Engineer: We have a flavin reductase from *Acinetobacter* and a nanobody to improve against it. Both chains are numbered sequentially as shown, so the nanobody numbers follow no antibody scheme.
Target sequence: MDIQIFRQAMSMLGAAVNVVTTDGNHGKGGFTATAVCSVSDSPATILFCLNKKNAQFDIFFNNETFAVNVLSSEHEQVSNYFGGSIAASIEDRFSIAEWKKGYNKAPVLTNSLCSIECKIVERKFLATHCIFFCEVTYIHIGNPSANLLYFNRKYHNISLDRH
Starting nanobody sequence: QVQLVESGGGLVQAGDSLRLSCAASGLTFEDYAMGWFRQAPGREREFVASIDINGETFYGTDSVKGRFAISRDNAKNTMYLQMNSLKPEDTAVYYCAAKGKDHIFGGPMYWGQGTQVTVSS

A model of the two together, with the target as the first chain:
Amino acid sequence: MDIQIFRQAMSMLGAAVNVVTTDGNHGKGGFTATAVCSVSDSPATILFCLNKKNAQFDIFFNNETFAVNVLSSEHEQVSNYFGGSIAASIEDRFSIAEWKKGYNKAPVLTNSLCSIECKIVERKFLATHCIFFCEVTYIHIGNPSANLLYFNRKYHNISLDRH
Amino acid sequence: QVQLVESGGGLVQAGDSLRLSCAASGLTFEDYAMGWFRQAPGREREFVASIDINGETFYGTDSVKGRFAISRDNAKNTMYLQMNSLKPEDTAVYYCAAKGKDHIFGGPMYWGQGTQVTVSS
């Protein structure tokens, strides 16, 4: 399978952009993610995926609590700092936005569309990635605004309807 | 397999110039952000400069900005660091780094072995 053809196909699978965060015994970290999925609503269960060669993999693998921060149209720079920028240190990444400490200690983006605190249930290695299955422990509902999407290798905004 | 190989380091006098090169193989070069880091003995590795896939450049400290210039040649799979007006404080091992997105963000980071730059007073 040609990796470029596969990546092109995945770029057509439009996805919400998130920042997954953690702050635990093995450190503080965050990364931009589109591979976030609902697994069950009974109990509320989600997953996210992380490349084993990501610089922050050991922090996420060894911590047990996380937050999934759903990004709005205001957060393209946040997405770039946590996902693509080689220049951004962990401190620099967090400095460009406002965060609060979640109930599980994970950083929660104060102006996200919503933020989902969760705890690890199961980890599964598959090929180059680890899948983190997490039970949801708390949800921060934000004020609705335009969603940040990634499609065709570009950011897009999906506005809410007018009132 | 991804390989990043630095070259162009050496011993120079304060005020001299050097040009570092980083040759990349085993990746689609134009899809990667490229960067330089440096580490002096007893110090933490520090960010020097980077250039993204669109050619936009970023520099670490004000002392580096204006003296160093990063560039890339996608046809040759090579990134460069032009270092002018070198100071003894620039003495370090310089590392090439490459960061890409995979299909879901959060992609890998690759590092070269480093090249020594020594600036005598």
């Amino acid at each position: 399978m040609d990796i470029q053809i596969f990546r092109q196909a995945m770029s057509m699978l439009g996805a919400a952009v998130n920042v997954v965060t953690t702050d635990g015994n093995h450190g503080k970290g965050g990364f931009t993610a589109t591979a976030v999925c609902s697994v069950s609503d009974s109990p509320a269960t989600i997953l996210f995926c992380l490349n084993k060669k990501n610089a922050q993999f050991d922090i996420f693998f060894n911590n047990e609590t996380f937050a999934v921060n759903v990004l709005s149209s205001e957060h393209e720079q946040v997405s770039n700092y946590f996902g693509g920028s080689i220049a951004a240190s962990i401190e620099d990444r967090f400095s460009i936005a406002e965060w609060k400490k979640g109930y599980n200690k994970a950083p929660v983006l104060t102006n996200s569309l919503c933020s989902i605190e969760c705890k690890i249930v199961e980890r599964k290695f598959l090929a180059t990635h680890c899948i983190f299955f997490c039970e949801v422990t708390y949800i921060h509902i934000g004020n609705p605004s335009a969603n940040l999407l990634y499609f065709n290798r570009k950011y897009h905004n999906i506005s809410l309807d007018r009132h | 397999q991804v390989q990043l190989v630095e070259s162009g380091g050496g011993l120079v006098q304060a005020g001299d110039s050097l040009r570092l090169s980083c040759a990349a193989s085993g990746l689609t070069f134009e899809d990667y952000a490229m960067g330089w880091f440096r580490q002096a003995p007893g110090r933490e590795r520090e960010f020097v400069a980077s250039i993204d896939i669109n050619g936009e450049t970023f520099y670490g400290t004000d002392s580096v900005k204006g003296r160093f210039a990063i560039s890339r040649d996608n046809a040759k799979n090579t990134m460069y660091l032009q270092m002018n007006s070198l100071k003894p404080e620039d003495t370090a091992v310089y590392y090439c780094a490459a960061k890409g997105k995979d299909h879901i963000f959060g992609g890998p980071m690759y590092w070269g072995q480093g090249t020594q730059v020594t600036v005598s007073s």
The binding outcomes here are computed from modelled complexes, as are the structures themselves; nothing is measured. Where does the nanobody sit?

Analyst: Mostly on its long CDR3 loop. On the target, the site combines a helix and loop running from S79 to A88, strand residues such as T32, C49, L50 and H129, the aromatic pair Y150 and Y155, and the K53–A55 loop. In the starting model, binder F105 packs against T32, T34, Y150 and Y155, I104 against A35, C49 and H129, and H103 against F6 and M10. Binder K99 and M109 touch target I86, while G106 and G107 hydrogen-bond to N54 through their backbones.

Engineer: The first variant carries two CDR3 mutations, H103M and F105Y. What happens to those contacts?

Analyst: The modelled interface improves, so both mutations enter the running best. The pose shifts and the two positions trade places: M103 now packs on target T32, Y150 and Y155, while Y105 takes up A35, C49 and H129. Binder D102 also gains a salt bridge with R7, and K101 a hydrogen bond to N80. A likely reason is that nonpolar methionine suits the aromatic pair, though the mutations are not separated.

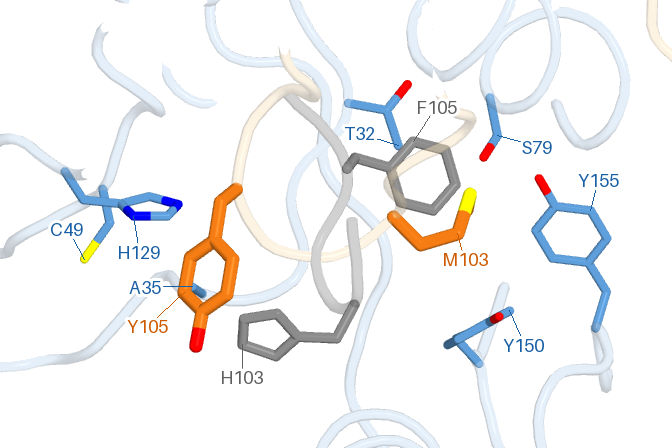
H103M and F105Y, with the old binder laid onto the new pose: old side chains gray, new ones orange, and target residues including T32, H129, Y150 and Y155 blue. Each close-up shows one of several predicted models, with close polar atoms joined by dashes; some don't hold up in repeat predictions, and the text doesn't count them.

Engineer: Next, K99Q with Y105I. K99 packs on target G84 and I86, and Y105 on A35, C49 and H129.

Analyst: This variant ranks far lower, and the running best stands. Q99 keeps I86 but loses G84. I105 still reaches H129 and now touches F6, but gives up A35, C49 and a backbone pairing with N51. Isoleucine lacks tyrosine's aromatic ring and hydroxyl, which may matter here, but K99Q could share the blame.

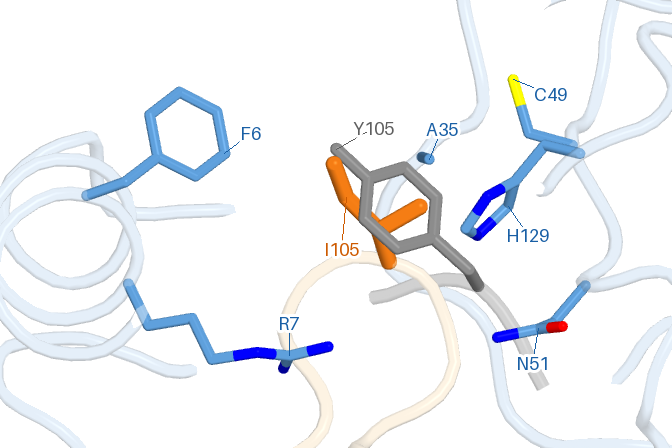
Y105I beside target residues including A35, C49, N51 and H129.

Engineer: And G35A with D102Y? G35 is in CDR1, close to target I86 but hardly in contact. D102 holds the salt bridge with R7 and pairs with G83 through the backbone.

Analyst: Predicted binding is strongly reduced, so neither mutation is kept. A35 settles against I86, and Y102 still packs on R7, but the salt bridge and the G83 pairing are gone. The probable cost is the lost negative charge opposite R7, although G35A is a second possible cause.

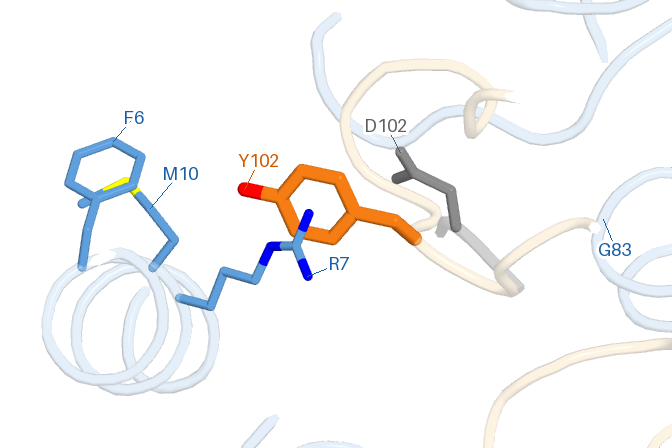
D102Y beside target residues F6, R7, M10 and G83.

Engineer: Now a single mutation, I104Y. The isoleucine packs on target M10, and its backbone pairs with T34 and A35.

Analyst: It is predicted to be beneficial, and Y104 joins the running best. The backbone pairing survives, while the larger side chain packs on R7 and Y150 as well as M10. Tyrosine's size and aromatic ring plausibly account for the gain, and here no other mutation confuses the reading.

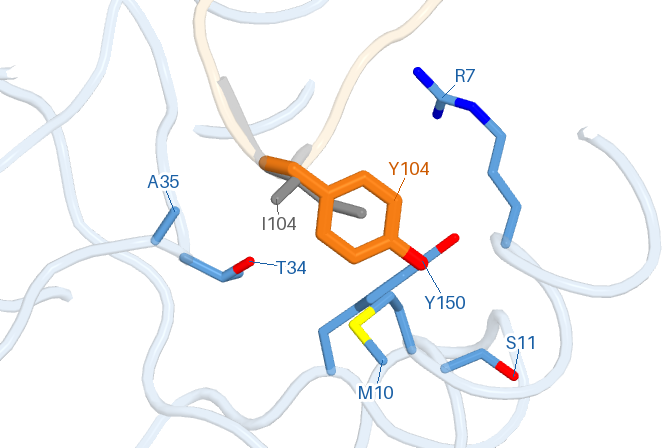
I104Y beside target residues including R7, M10, T34 and Y150.

Engineer: G106D with M109R comes next, further along CDR3. G106 hydrogen-bonds to target N54 through its backbone; M109 packs on A55 and pairs with K53 through the backbone.

Analyst: The modelled interface deteriorates badly, and the running best is unchanged. The model no longer places this nanobody with any confidence, so there are no new contacts worth interpreting. One plausible factor is that R109 brings positive charge towards K53 in place of a nonpolar side chain. How much G106D contributes is unknown.

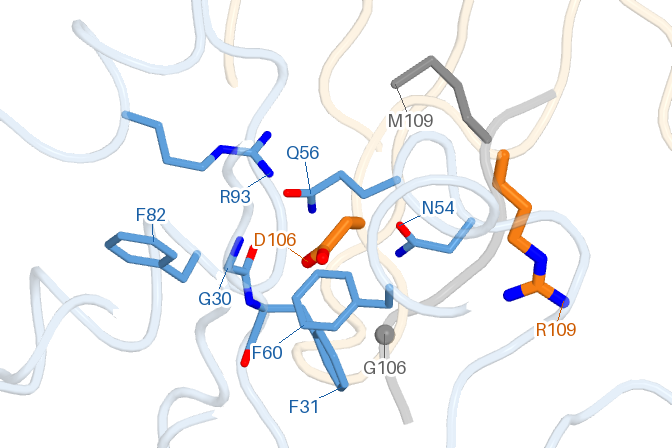
G106D and M109R, with the variant laid onto the earlier design's pose, near target residues including N54, F82 and R93.

Engineer: Position 106 again, this time G106S, together with K99E. In the running best, K99 packs on target I86.

Analyst: The pair ranks far worse and is dropped. E99 still packs on I86, so that contact doesn't explain the fall. S106 touches L50 but loses the backbone bond to N54, and bonds from K101 to Y155 and from D102 to G83 disappear too. Perhaps even a small side chain is too much at 106, but the charge reversal at 99 is an equally open explanation.

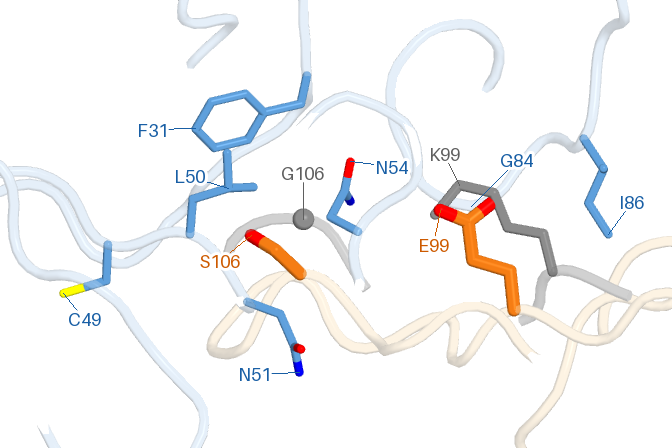
G106S and K99E beside target residues including L50, N54 and I86.

Engineer: What about M34P with Y105S? M34, in CDR1, only grazes target I86. Y105 packs on A35 and H129 and pairs with N51.

Analyst: This one is predicted to be strongly deleterious, leaving the running best in place. S105 keeps the N51 pairing, touches C49 and hydrogen-bonds to H129, yet no longer packs on A35 or H129. Serine is probably too small to replace the aromatic ring. M34P may also contribute, as proline restricts the backbone, and binder S50 loses its contacts with I86.

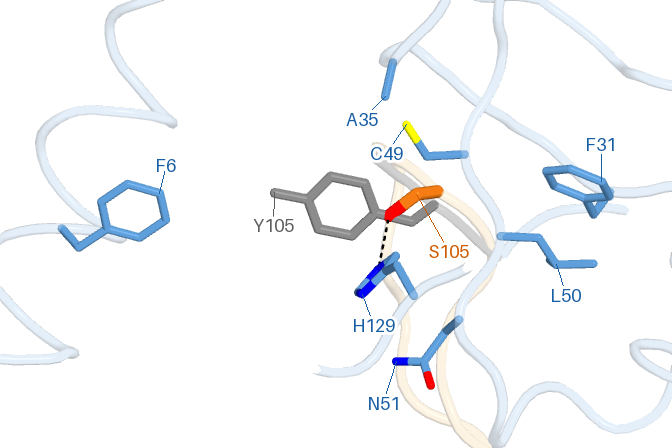
Y105S beside target residues including A35, C49, N51 and H129.

Engineer: Then A33S in CDR1 with K101D in CDR3. A33 packs on target I86, and K101 hydrogen-bonds to N80 and Y155.

Analyst: Predicted binding drops a long way, and both mutations are left out. S33 makes no lasting contact, and D101 merely skims Y150. D102's salt bridge with R7 and S50's contacts with I86 vanish as well, while a new salt bridge from binder D31 to R153 doesn't compensate. Aspartate is shorter than lysine and oppositely charged, a likely handicap at 101, though A33S clouds the verdict.

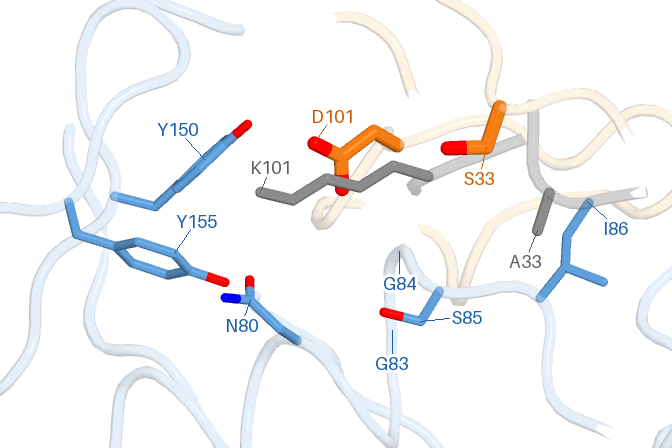
K101D and A33S beside target residues including N80, G84, I86 and Y155.

Engineer: P108G stands alone. The proline, near the end of CDR3, packs on target N51 and K53.

Analyst: The variant ranks lower, a plain loss rather than a collapse, and P108 stays. G108 lies near N51, K53 and N54 with only faint contact. Glycine has no side chain to pack and allows more backbone freedom, either of which could explain the result.

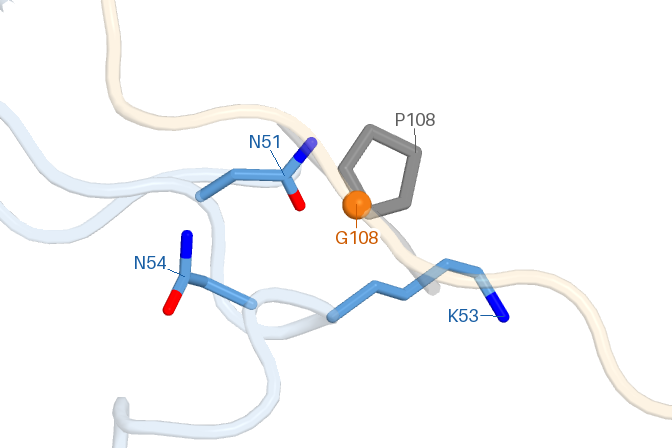
P108G beside target residues N51, K53 and N54.

Engineer: Now G100Q with Y105W. G100 sits by target G83 and G84 with little contact, and Y105 still packs on A35 and H129 while pairing with N51.

Analyst: The modelled interface improves, and both mutations are carried forward. W105 packs on C49 and H129, keeps the N51 pairing and adds a side-chain hydrogen bond to H129. Q100 makes only slight contact with R7 and G83. K99 gains a bond to the backbone of S85, while K101 loses Y155 and G106 loses N54. Tryptophan's large aromatic surface is a reasonable explanation, but G100Q isn't tested separately.

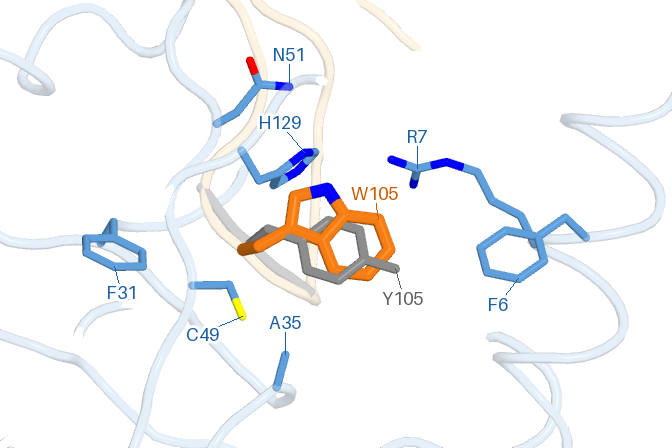
Y105W beside target residues including A35, C49, N51 and H129.

Engineer: Moving to CDR2, S50Y. The serine packs on target I86 and hydrogen-bonds to its backbone.

Analyst: It ranks much worse, so S50 remains. Y50 still packs on I86 but loses the hydrogen bond, and neighbouring A33 and F47 lose their own contacts with I86. Tyrosine's bulk probably crowds a spot that suits a small polar residue.

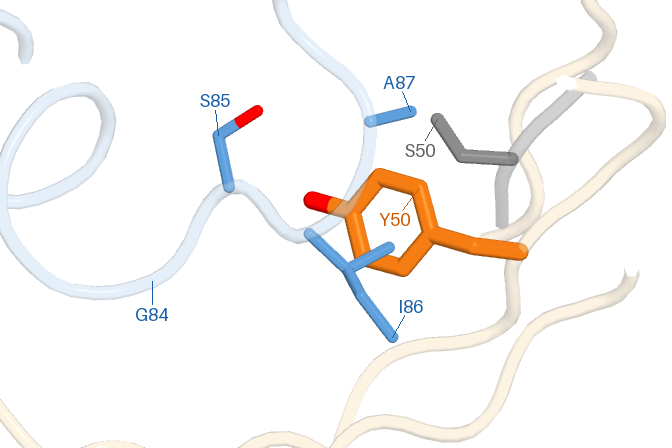
S50Y beside target residues G84, S85, I86 and A87.

Engineer: M34V and K99W together? M34 is still at the margin of I86, while K99 packs on I86, bonds to the backbone of S85 and lies near R93, a like charge.

Analyst: The mutations are predicted to be highly deleterious, and the running best holds. The model gives no dependable placement, so its contacts can't be read. Tryptophan replaces a flexible charged chain with a bulky, largely nonpolar one, which may not fit, but the pair leaves the cause unsettled.

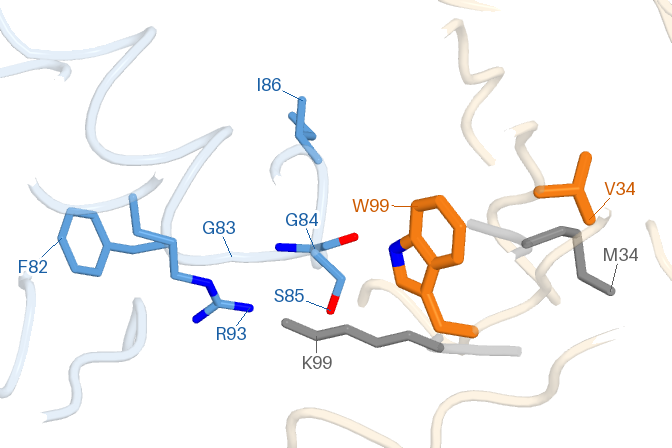
K99W and M34V beside target residues including G84, S85, I86 and R93.

Engineer: K101N is a single mutation. In the running best, K101 packs on target G84.

Analyst: Predicted binding is reduced, clearly though not drastically, and the lysine is retained. N101 still packs on G84, so the direct contact doesn't explain the result. K99 loses its bond to S85, and a new D31–R153 salt bridge doesn't make up the difference. Asparagine's shorter, uncharged side chain may be the reason.

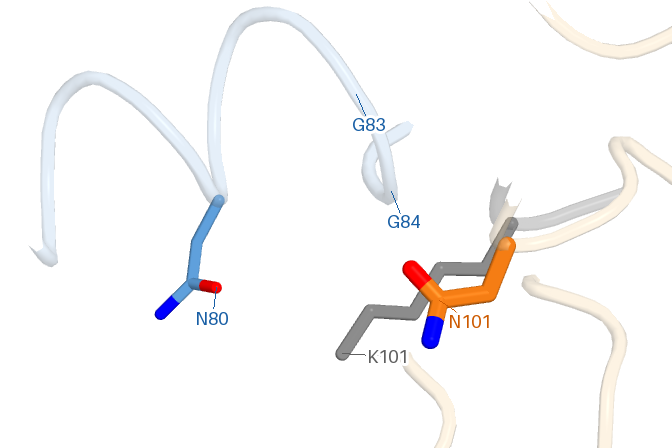
K101N beside target residues N80, G83 and G84.

Engineer: And Q100G with K101D? Q100 lightly touches target R7 and G83, and K101 packs on G84.

Analyst: The variant ranks far below the running best, which keeps Q100 and K101. G100 stays near G83, but D101 has no steady partner, and the contacts of A33 and K99 with S85 are lost. Lysine's length and positive charge again look useful, though reverting Q100 may add to the loss.

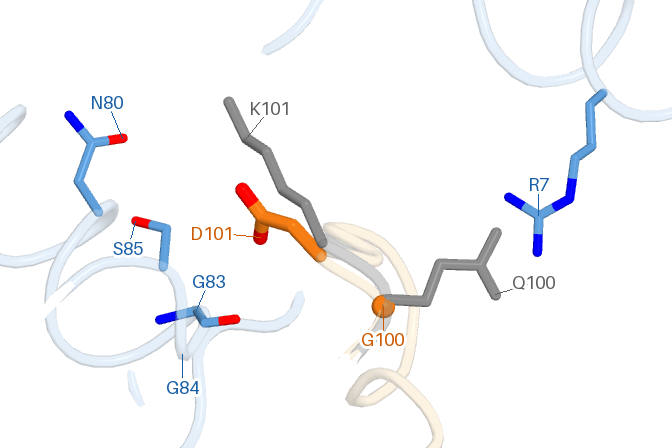
K101D and Q100G beside target residues including R7, G83, G84 and S85.

Engineer: P108D returns to the proline that packs on target N51 and K53.

Analyst: The modelled interface deteriorates heavily, so P108 stays again. D108 hydrogen-bonds to N51 and still packs on K53, which makes the result surprising from those contacts alone. However, neighbouring M109 loses K53 and A55. Losing proline's rigidity may disturb this stretch.

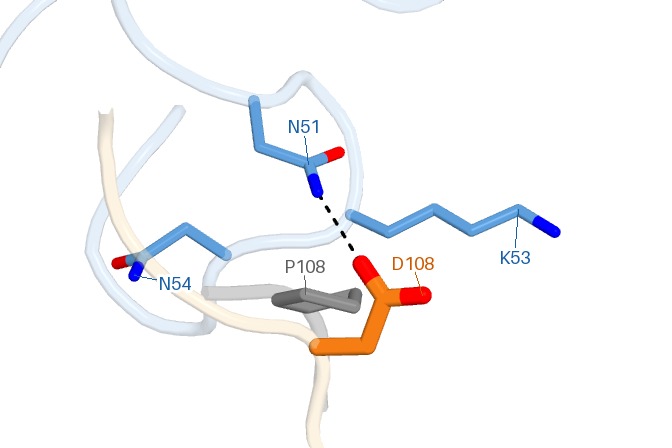
P108D beside target residues N51, K53 and N54.

Engineer: Last in CDR3, Y110D. The tyrosine only brushes target K53.

Analyst: It is predicted to be severely deleterious and isn't adopted. D110 has no steady contact and the pose shifts, costing S50 its bond to I86 and K99 its bond to S85. So slight a contact can't explain so large a loss; the tyrosine may instead help hold the loop's shape.

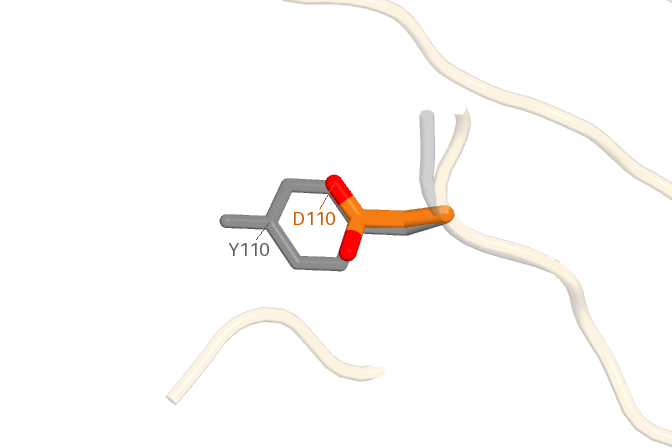
Y110D, with the old binder laid onto the new pose; no target residue is close enough to be drawn.

Engineer: Which design is the overall best, then?

Analyst: The one carrying G100Q, H103M, I104Y and F105W, which ranks far better than the start.
Final nanobody sequence: QVQLVESGGGLVQAGDSLRLSCAASGLTFEDYAMGWFRQAPGREREFVASIDINGETFYGTDSVKGRFAISRDNAKNTMYLQMNSLKPEDTAVYYCAAKQKDMYWGGPMYWGQGTQVTVSS

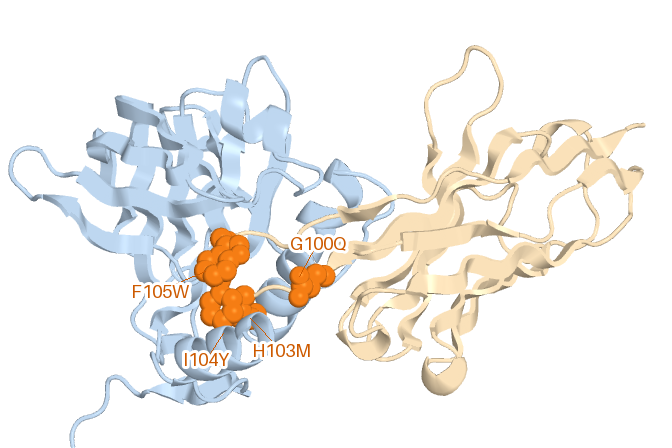
The whole final complex, target pale blue and binder pale orange, with the side chains that differ from the start as orange spheres.

Engineer: What does this target want from a binder?

Analyst: The predictions favor a CDR3 with large side chains at its centre. At 105, they favor an aromatic residue that can also hydrogen-bond, facing C49 and H129: tryptophan leads, while isoleucine and serine fall in paired variants. Tyrosine at 104, against R7, M10 and Y150, has the cleanest support. Methionine at 103 suits T32, Y150 and Y155, though it arrives with another mutation.

Around that core, keep P108, S50 and Y110, each backed by single mutations. K101 also merits keeping: asparagine alone costs binding in the predictions, and aspartate fares badly in both pairs. D102 opposite R7, K99 near I86 and S85, G106 near N54, and M109 against A55 and I86 look worth preserving, but their replacements are tested only in pairs. The same doubt covers A33, M34 and G35, and the benefit of Q100 is unproven.

Avoid bulk at 50 and acidic side chains at 108 and 110. Be wary of them at 99, 101 and 106 too, where the evidence is paired. Finally, don't judge a mutation by its new contacts alone: P108D gains a hydrogen bond and still ranks far lower.